# Fitting a minibinder to ribosomal RNA large subunit methyltransferase E

This site on ribosomal RNA large subunit methyltransferase E, from Gammaproteobacteria, mixes aromatic rings with arginines, glutamates and exposed loop backbone. A binder has to cover the greasy parts without stranding polar groups away from water.

Target sequence: MSGRRQGSGRRWVERQRRDIYVRQAHEKGYRSRAVFKLIELDRRNVLFRPGQCVVDLGAAPGGWSQYAAERVGRSGLVVAVDVTPMDPIPGVEIVEVDITRTESGELIRRHLQDRQVDLVISDMAPRMSGVVSRDQALALELAEAALKVAGCLLTHHGTLLVKVFEGETTTTFRDQVQECFERYVSRKPAASRSESRERYVIATNPLTDSSNGSKLQ

The starting minibinder has 71 residues, with two helices facing the target and an acidic tail.

Starting sequence: MELTNDEILEIIFDLLYQFIMYIKKLPPDSEETKKLKKIFLKLFEAWIKLHRIFNGEDDGGDGDDDNDDEN

Predicted structure:
Amino acid sequence: MSGRRQGSGRRWVERQRRDIYVRQAHEKGYRSRAVFKLIELDRRNVLFRPGQCVVDLGAAPGGWSQYAAERVGRSGLVVAVDVTPMDPIPGVEIVEVDITRTESGELIRRHLQDRQVDLVISDMAPRMSGVVSRDQALALELAEAALKVAGCLLTHHGTLLVKVFEGETTTTFRDQVQECFERYVSRKPAASRSESRERYVIATNPLTDSSNGSKLQ
Amino acid sequence: MELTNDEILEIIFDLLYQFIMYIKKLPPDSEETKKLKKIFLKLFEAWIKLHRIFNGEDDGGDGDDDNDDEN
């Protein structure tokens, strides 16, 4: 289910062309900044530990999952989830699931080998249309989907790392996270482009209050 | 006439990117590759510190972020 894109701004087209050229110049589908952002976030916040079970939402083409697998080692588990098919990644369990669907949590759980999830990571972003309000709304929908999945899967001591975009939706999402987690931190990695409004929310220790429905169960 | 702080940061980042792409083409289990990855991480950490200096200080927001792993 792709959201509607209203590609109209010249600035949006110029950004897309530049990003495409960077990807093509690297040949192997490697994102030029994506892994750097995760490395920075991990080193500053100690996200990964050996032996962890990690779920990577929107994982294609797999750079974050590959990094996670290196960090958690053979005693850990990494489940990479995307609607887009992915090439195999050593040490990573790949699951083709649309996380916006109600059954996604259950489908992901079948691949967890009865492990409890320590960390959910998500670098999902919409295709930018150039219409700021629509791009913000689509980005919020992806972040909310990640939050819902994290609520279904994370342990008591688990952590959610999720990309968000600073703007009109920032307060809405922060309030949603603070209803579900004990701690909330927002970071902008140095490796992010300076003109990007992206930030990363790190939320820790899910709350167990089930009166808010099943978001943490 | 002169490079801005942002242009200096971008130039160095592009070199770091080229370095990691070079490392990824090497045998992943060799001792040389492991040493080069450690050097890369130190260089990237230095670049992050430079970024903080050039952008006026947000050193870890509210935390002391001296997470140097001197193991």
């Amino acid at each position: 289910m792709s959201g509607r894109r209203q590609g109209s701004g010249r600035r949006w087209v110029e950004r897309q062309r530049r990003d495409i050229y960077v990807r093509q110049a690297h040949e192997k589908g490697y994102r030029s900044r994506a892994v750097f952002k995760l490395i920075e976030l991990d080193r500053r916040n100690v996200l990964f530990r050996p032996g962890q079970c990690v779920v990577d939402l929107g994982a294609a083409p797999g750079g974050w999952s590959q990094y996670a697998a290196e960090r958690v080692g053979r005693s850990g588990l990494v489940v990479a989830v995307d609607v887009t098919p992915m090439d195999p990644i050593p040490g990573v369990e790949i699951v083709e699931v649309d996380i916006t669907r109600t059954e996604s949590g259950e489908l992901i759980r079948r691949h967890l080998q009865d492990r409890q999830v320590d960390l959910v990571i998500s670098d999902m972003a919409p295709r930018m249309s150039g219409v700021v309000s629509r791009d913000q709304a689509l980005a919020l929908e992806l972040a909310e989907a990640a939050l819902k999945v994290a609520g279904c899967l994370l342990t008591h001591h688990g952590t959610l790392l999720v990309k968000v975009f600073e703007g009109e939706t920032t307060t809405t999402f922060r309030d949603q996270v603070q209803e579900c987690f004990e701690r909330y931190v927002s970071r902008k990695p140095a490796a992010s482009r300076s003109e990007s409004r992206e930030r990363y929310v790190i939320a820790t220790n899910p709350l167990t209050d089930s009166s808010n429905g099943s978001k943490l169960q | 006439m002169e490079l801005t702080n942002d242009e200096i940061l971008e130039i160095i980042f592009d070199l770091l990117y080229q370095f990691i792409m070079y490392i990824k083409k090497l045998p992943p289990d060799s001792e040389e590759t492991k040493k080069l990855k450690k050097i890369f991480l130190k260089l990237f950490e230095a670049w992050i510190k430079l970024h903080r200096i050039f952008n006026g200080e947000d050193d870890g927001g509210d935390g002391d972020d001296d997470n140097d792993d001197e193991n």

Each candidate is built on and compared with the working design, the best so far. All structures, gains, losses and ties here are computational estimates, not measurements.

## 1. M21N+K24W

Met21 and Lys24, on the first helix, both rest against target Tyr30. Would I regret ordering M21N+K24W?

Result: No, predicted binding improves, and this becomes the working design. In a shifted pose, Asn21 hydrogen-bonds to the Tyr30 backbone, Trp24 covers target Gly29, Tyr30, Gln66 and Glu70, and binder Asp14 pairs with target Arg33. Either substitution could be responsible.

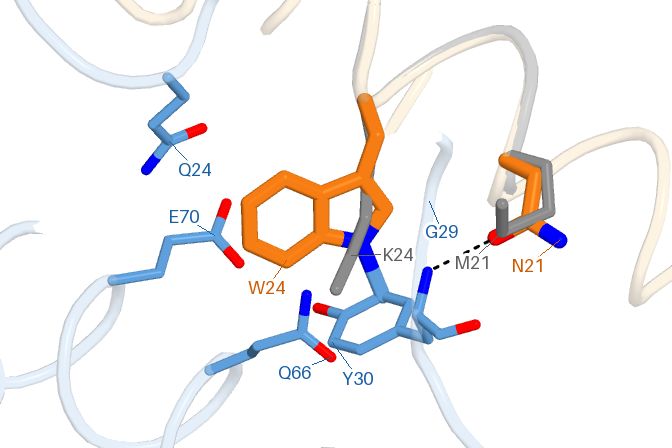
M21N+K24W near target Tyr30 and Glu70, with old side chains gray, new ones orange and target residues blue. Each close-up shows one of several predicted models, with close polar atoms joined by dashes; the discussion ignores those that don't recur across predictions.

## 2. F13I+I48K

Phe13, on the first helix, touches target Arg33, Phe36 and Ala191; Ile48, on the second, touches Glu40 and Ala190. Is binding up, down or flat?

Result: Down, in the prediction. Ile13 meets target Ser32 and Phe36, Lys48 keeps only Ala190, and the shifted binder loses its Asp14 salt bridge. Reduced hydrophobic coverage may explain the loss.

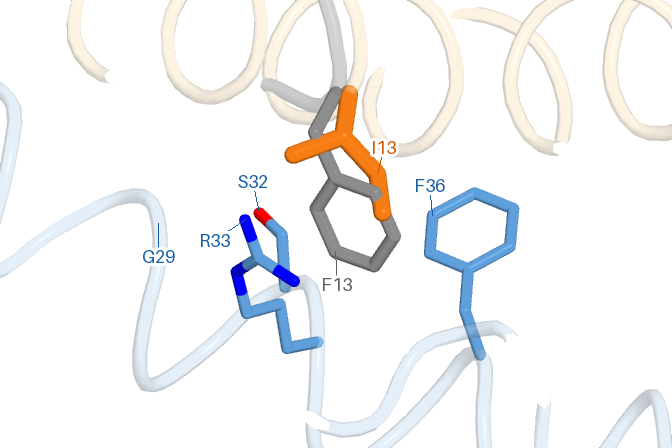
F13I beside target Ser32, Arg33 and Phe36.

## 3. E45Y+H51Y

On the second helix, Glu45 forms salt bridges with target Arg43 and Arg44, and His51 hydrogen-bonds to the target's Ala190 backbone. Do two tyrosines leave affinity intact?

Result: No, predicted affinity drops. Tyr45 only grazes Arg43, while Tyr51 touches Ala190 without the hydrogen bond. The rings apparently fail to repay the lost polar interactions.

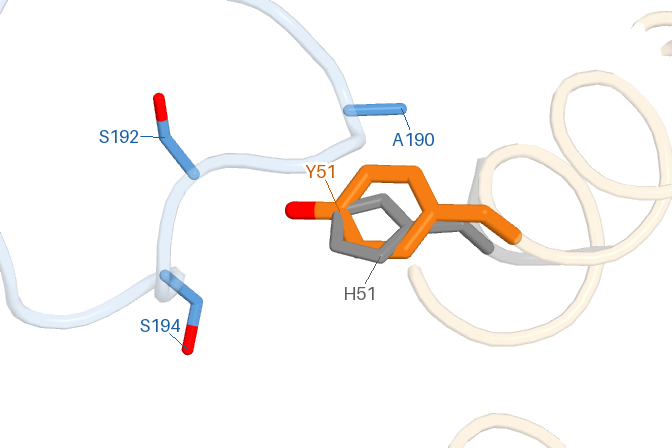
H51Y near target Ala190, Ser192 and Ser194.

## 4. N21Q+N67D

Asn21 bonds to the backbone of target Tyr30, while Asn67 in the tail has no regular partner. Does N21Q+N67D help or hurt?

Result: It hurts predicted binding badly, and no reliable bound arrangement emerges. Glutamine's extra carbon may misplace the amide, although the tail substitution could also contribute.

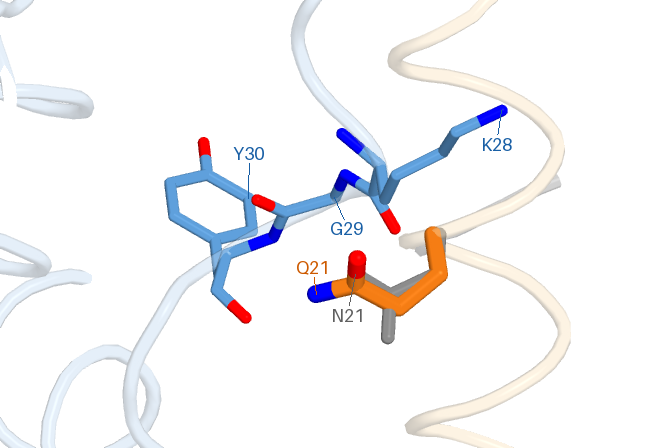
N21Q shown with target Lys28, Gly29 and Tyr30.

## 5. K37Y+E70W

Lys37, on the second helix, brushes target Glu70; the binder's own Glu70, in the tail, makes no lasting contact. Is this pair of substitutions favorable?

Result: No, it is predicted to be strongly unfavorable. Tyr37 skims target Tyr67 and Arg71, and Trp70 lies against target Arg174, Tyr184, Ser186 and Val201. The pose shifts, separating binder Asp14 from Arg33 and Ile48 from Ala190, which perhaps outweighs the added contacts.

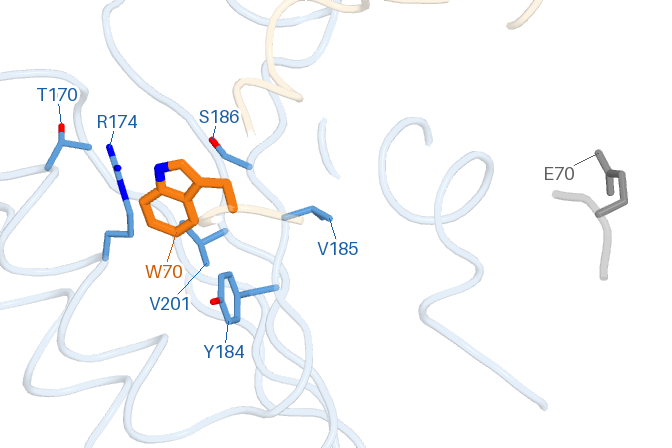
Binder E70W near target Arg174, Tyr184, Ser186 and Val201.

## 6. D14Q+P28Y

Asp14, on the first helix, pairs with target Arg33, and loop residue Pro28 has no steady partner. What is the likely effect of replacing both?

Result: A predicted loss in binding. Gln14 barely reaches target Ala25 and Gly29, and Tyr28 grazes target Glu70. Removing the charge that faces Arg33 is a plausible cause, though other contacts also slip as the binder moves.

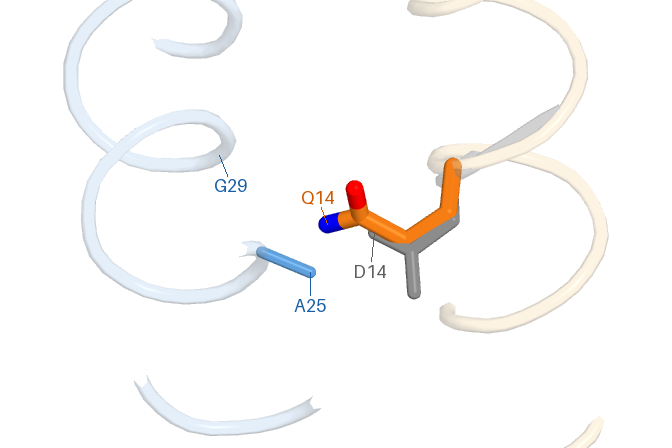
D14Q near target Ala25 and Gly29.

## 7. W24R

Trp24 spreads over target Gly29, Tyr30, Gln66 and Glu70. Is W24R an order I would regret?

Result: No, modelled binding improves, and W24R is carried forward. Arg24 stays against Tyr30 and adds a salt bridge to Glu70. A long, positive side chain seems to serve both the ring and the acid.

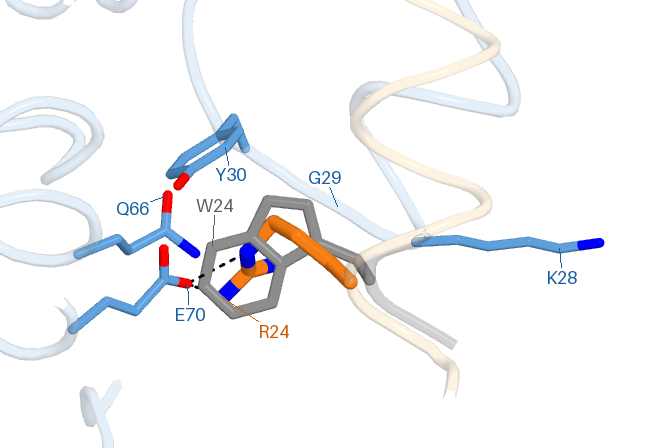
W24R beside target Tyr30, Gln66 and Glu70.

## 8. Q18I+D62E

Gln18, on the first helix, has no consistent target contact, and tail residue Asp62 just reaches target Arg44. Does binding go up, go down or stay flat?

Result: Computed binding goes down. Ile18 remains unengaged, while Glu62 settles against Arg44 in a shifted pose. These contacts do not explain the decline.

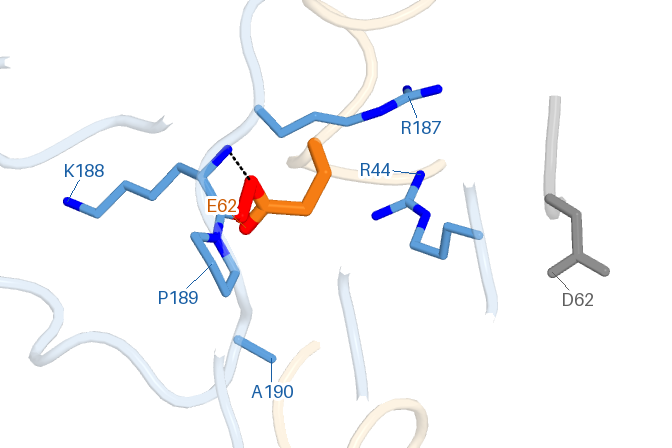
D62E near target Arg44, Arg187 and Lys188.

## 9. R24K+D68W

Arg24 engages target Tyr30 and Glu70; Asp68, in the tail, has no settled partner. Does R24K+D68W leave affinity unchanged?

Result: No, predicted affinity rises, and both substitutions join the working design. Lys24 keeps the ring contact and salt bridge and also touches target Gly29. Trp68 finds no stable contact in this shifted pose, so the source of the gain is unclear.

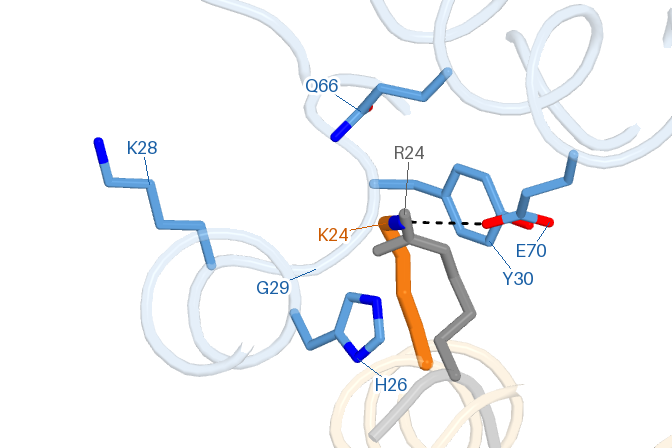
R24K beside target Gly29, Tyr30 and Glu70.

## 10. L41V+F44D

On the binder's second helix, Leu41 leans on target Arg43, and Phe44 sits against target Phe36, Ile39 and Glu40. Does L41V+F44D hurt or help?

Result: It hurts severely in the prediction, leaving no dependable pose. Aspartate would put a negative charge beside hydrophobic residues and Glu40, a likely mismatch, although the shorter Val41 may matter too.

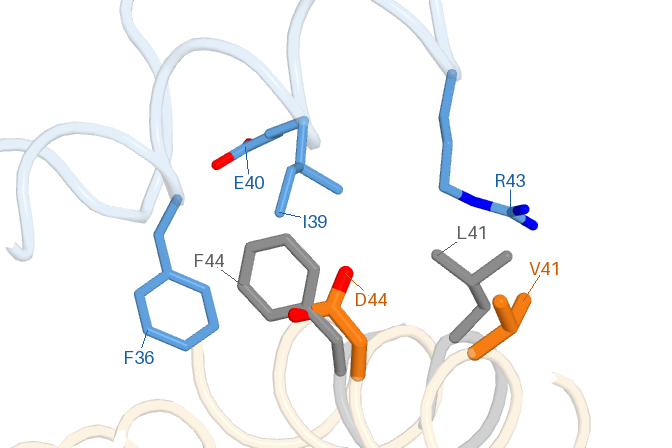
L41V+F44D shown with target Phe36, Ile39, Glu40 and Arg43.

## 11. Y17F

Tyr17, on the first helix, contacts target Ser32, Arg33 and Phe36 and hydrogen-bonds to the Tyr30 backbone. Is removing its hydroxyl favorable?

Result: No, it is unfavorable for predicted binding. Phe17 keeps the ring contacts, so the cost probably comes from losing the hydrogen bond with nothing in exchange.

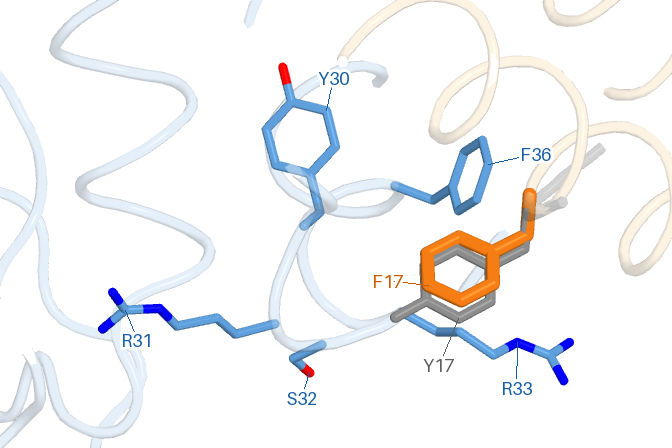
Y17F beside target Tyr30, Ser32, Arg33 and Phe36.

## 12. F44R+E45Q

Phe44 covers target Phe36, Ile39 and Glu40, while Glu45 now only brushes target Arg43. What is F44R+E45Q likely to do?

Result: A large loss in binding is predicted, and the binder cannot be placed with confidence. Arginine could in principle pair with Glu40, but is presumably a poor match for the hydrophobic neighbors. The effect of Gln45 is not isolated.

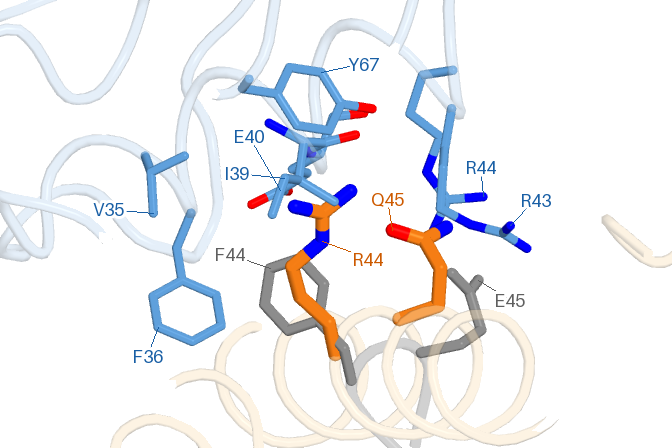
F44R+E45Q shown with target Phe36, Ile39, Glu40 and Arg43.

## 13. F44I+N67I

Phe44 occupies that same patch, and tail residue Asn67 lightly touches target Arg187. Would I regret ordering isoleucine at both positions?

Result: Probably; predicted binding gets far worse, with no trustworthy pose. If position 44 is responsible, being hydrophobic is not enough there, and the ring's reach or flat shape may be needed.

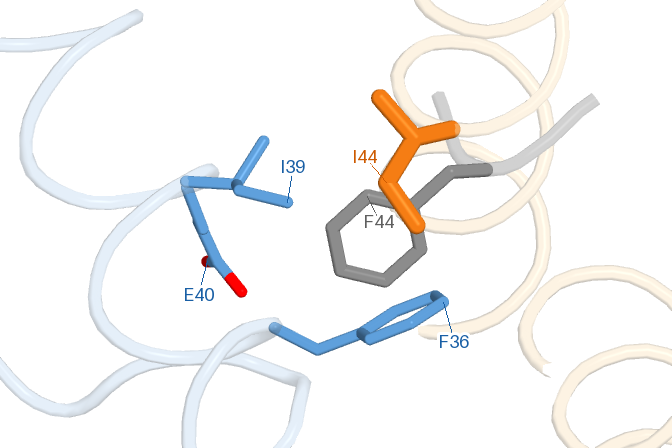
F44I shown with target Phe36, Ile39 and Glu40.

## 14. Y17W+H51K

Tyr17 and His51 hydrogen-bond to the target backbone at Tyr30 and Ala190, respectively. Up, down or flat for Y17W+H51K?

Result: Predicted binding is up, and both are kept. Trp17 gives up the hydrogen bond but spans target Tyr30, Ser32, Arg33 and Phe36. Lys51 bonds to the backbone of both target Ala190 and Ser192. The broader ring, the flexible donor or both may supply the gain.

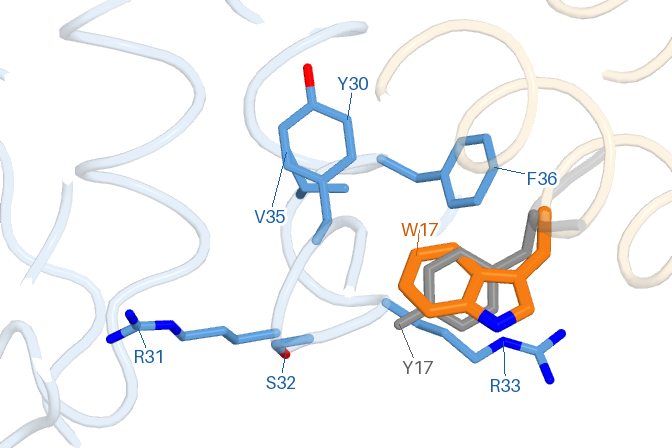
Y17W beside target Tyr30, Ser32, Arg33 and Phe36.

## 15. N21V+D65I

Asn21 touches target Gly29 and bonds to the Tyr30 backbone; tail residue Asp65 makes a backbone hydrogen bond with target Arg187. Does affinity survive N21V+D65I intact?

Result: No, modelled affinity falls sharply. Val21 scarcely meets Tyr30, Ile65 disengages, and binder Trp68 loses a contact it had acquired with target Ser186. The missing hydrogen bonds are a likely cause.

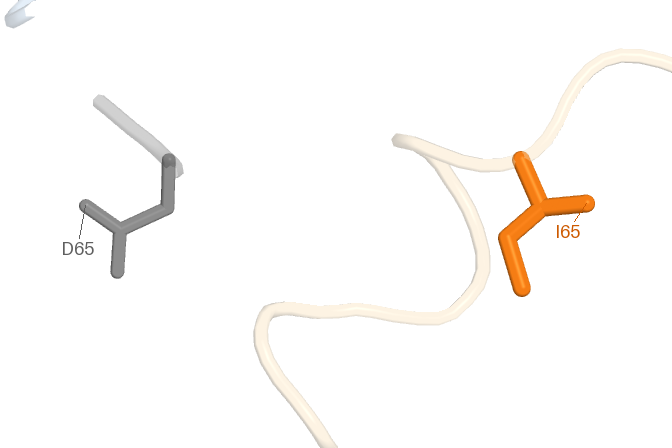
D65I, with no target residue close enough to be drawn.

## 16. K25N+D64W

Lys25, on the first helix, rests against target Glu27, while tail residue Asp64 skims target Lys188 and Arg199. Does K25N+D64W help or hurt?

Result: Neither; predicted binding is about the same, and the working design stays. Asn25 grazes target Ala25 and Lys28. Trp64 contacts target Leu41 and Arg187, with a backbone hydrogen bond to the latter. Gains and losses may cancel.

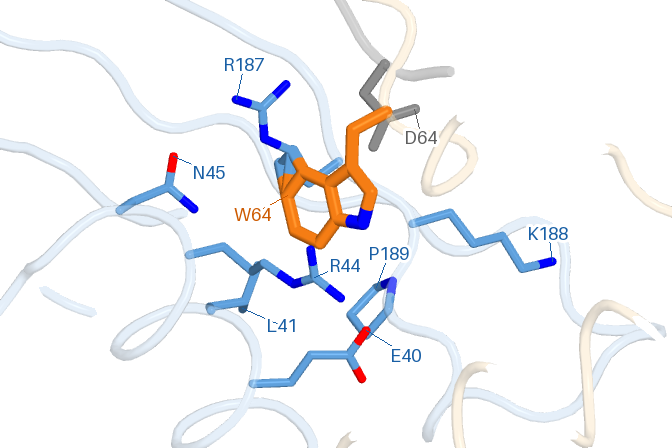
D64W near target Leu41 and Arg187.

## 17. F44A

Phe44 still lies against target Phe36, Ile39 and Glu40. What is the likely effect of trimming it to alanine?

Result: A large predicted loss in binding. Ala44 makes no sustained contact with the target. This single substitution isolates the phenyl ring, whose job appears to be covering that patch.

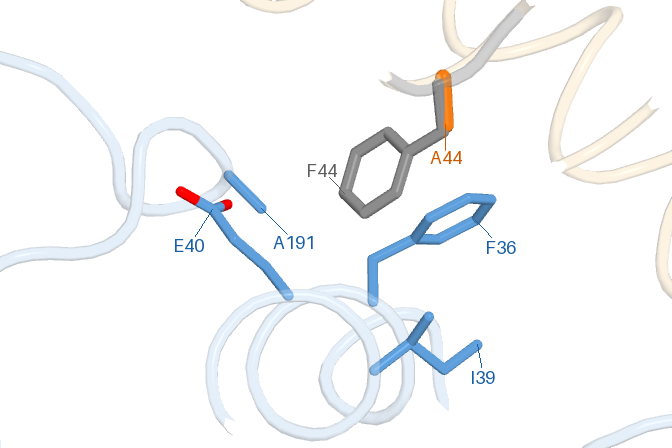
F44A near target Phe36, Ile39 and Glu40.

## What this target wants

The best design is candidate 14, which has a confidently modelled interface and far better predicted binding than the start. It carries Y17W+M21N+H51K+D68W, with position 24 back at lysine.

Final sequence: MELTNDEILEIIFDLLWQFINYIKKLPPDSEETKKLKKIFLKLFEAWIKLKRIFNGEDDGGDGDDDNWDEN

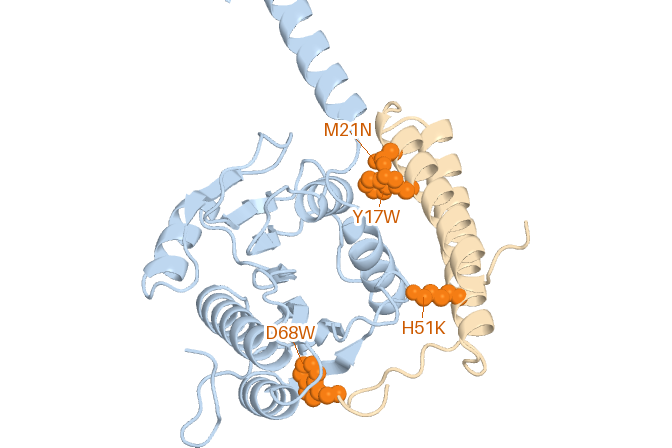
The final complex, with the target pale blue, the binder pale orange and side chains that differ from the start as orange spheres.

The predictions favor an aromatic cluster around target Phe36, built from binder Phe13, Trp17 and Phe44. The evidence is strongest for Phe44, since every candidate replacing it fares far worse, whether with a small, branched or charged residue.

Around that cluster, they favor matched polar groups: Asn21 for the target's Tyr30 backbone, Lys51 for its Ala190 and Ser192 backbone, a long positive side chain at 24 for its Glu70, and acids at 14 and 45 for its arginines. Most of these preferences rest on paired substitutions, so they are less certain.

In the final model, tail residue Trp68 lies on the target patch around Tyr184, but other candidates with hydrophobic tail substitutions bring no gain. The predictions argue against adding bulk merely to make contacts, shrinking the central rings, or giving up a hydrogen bond or salt bridge with nothing in return.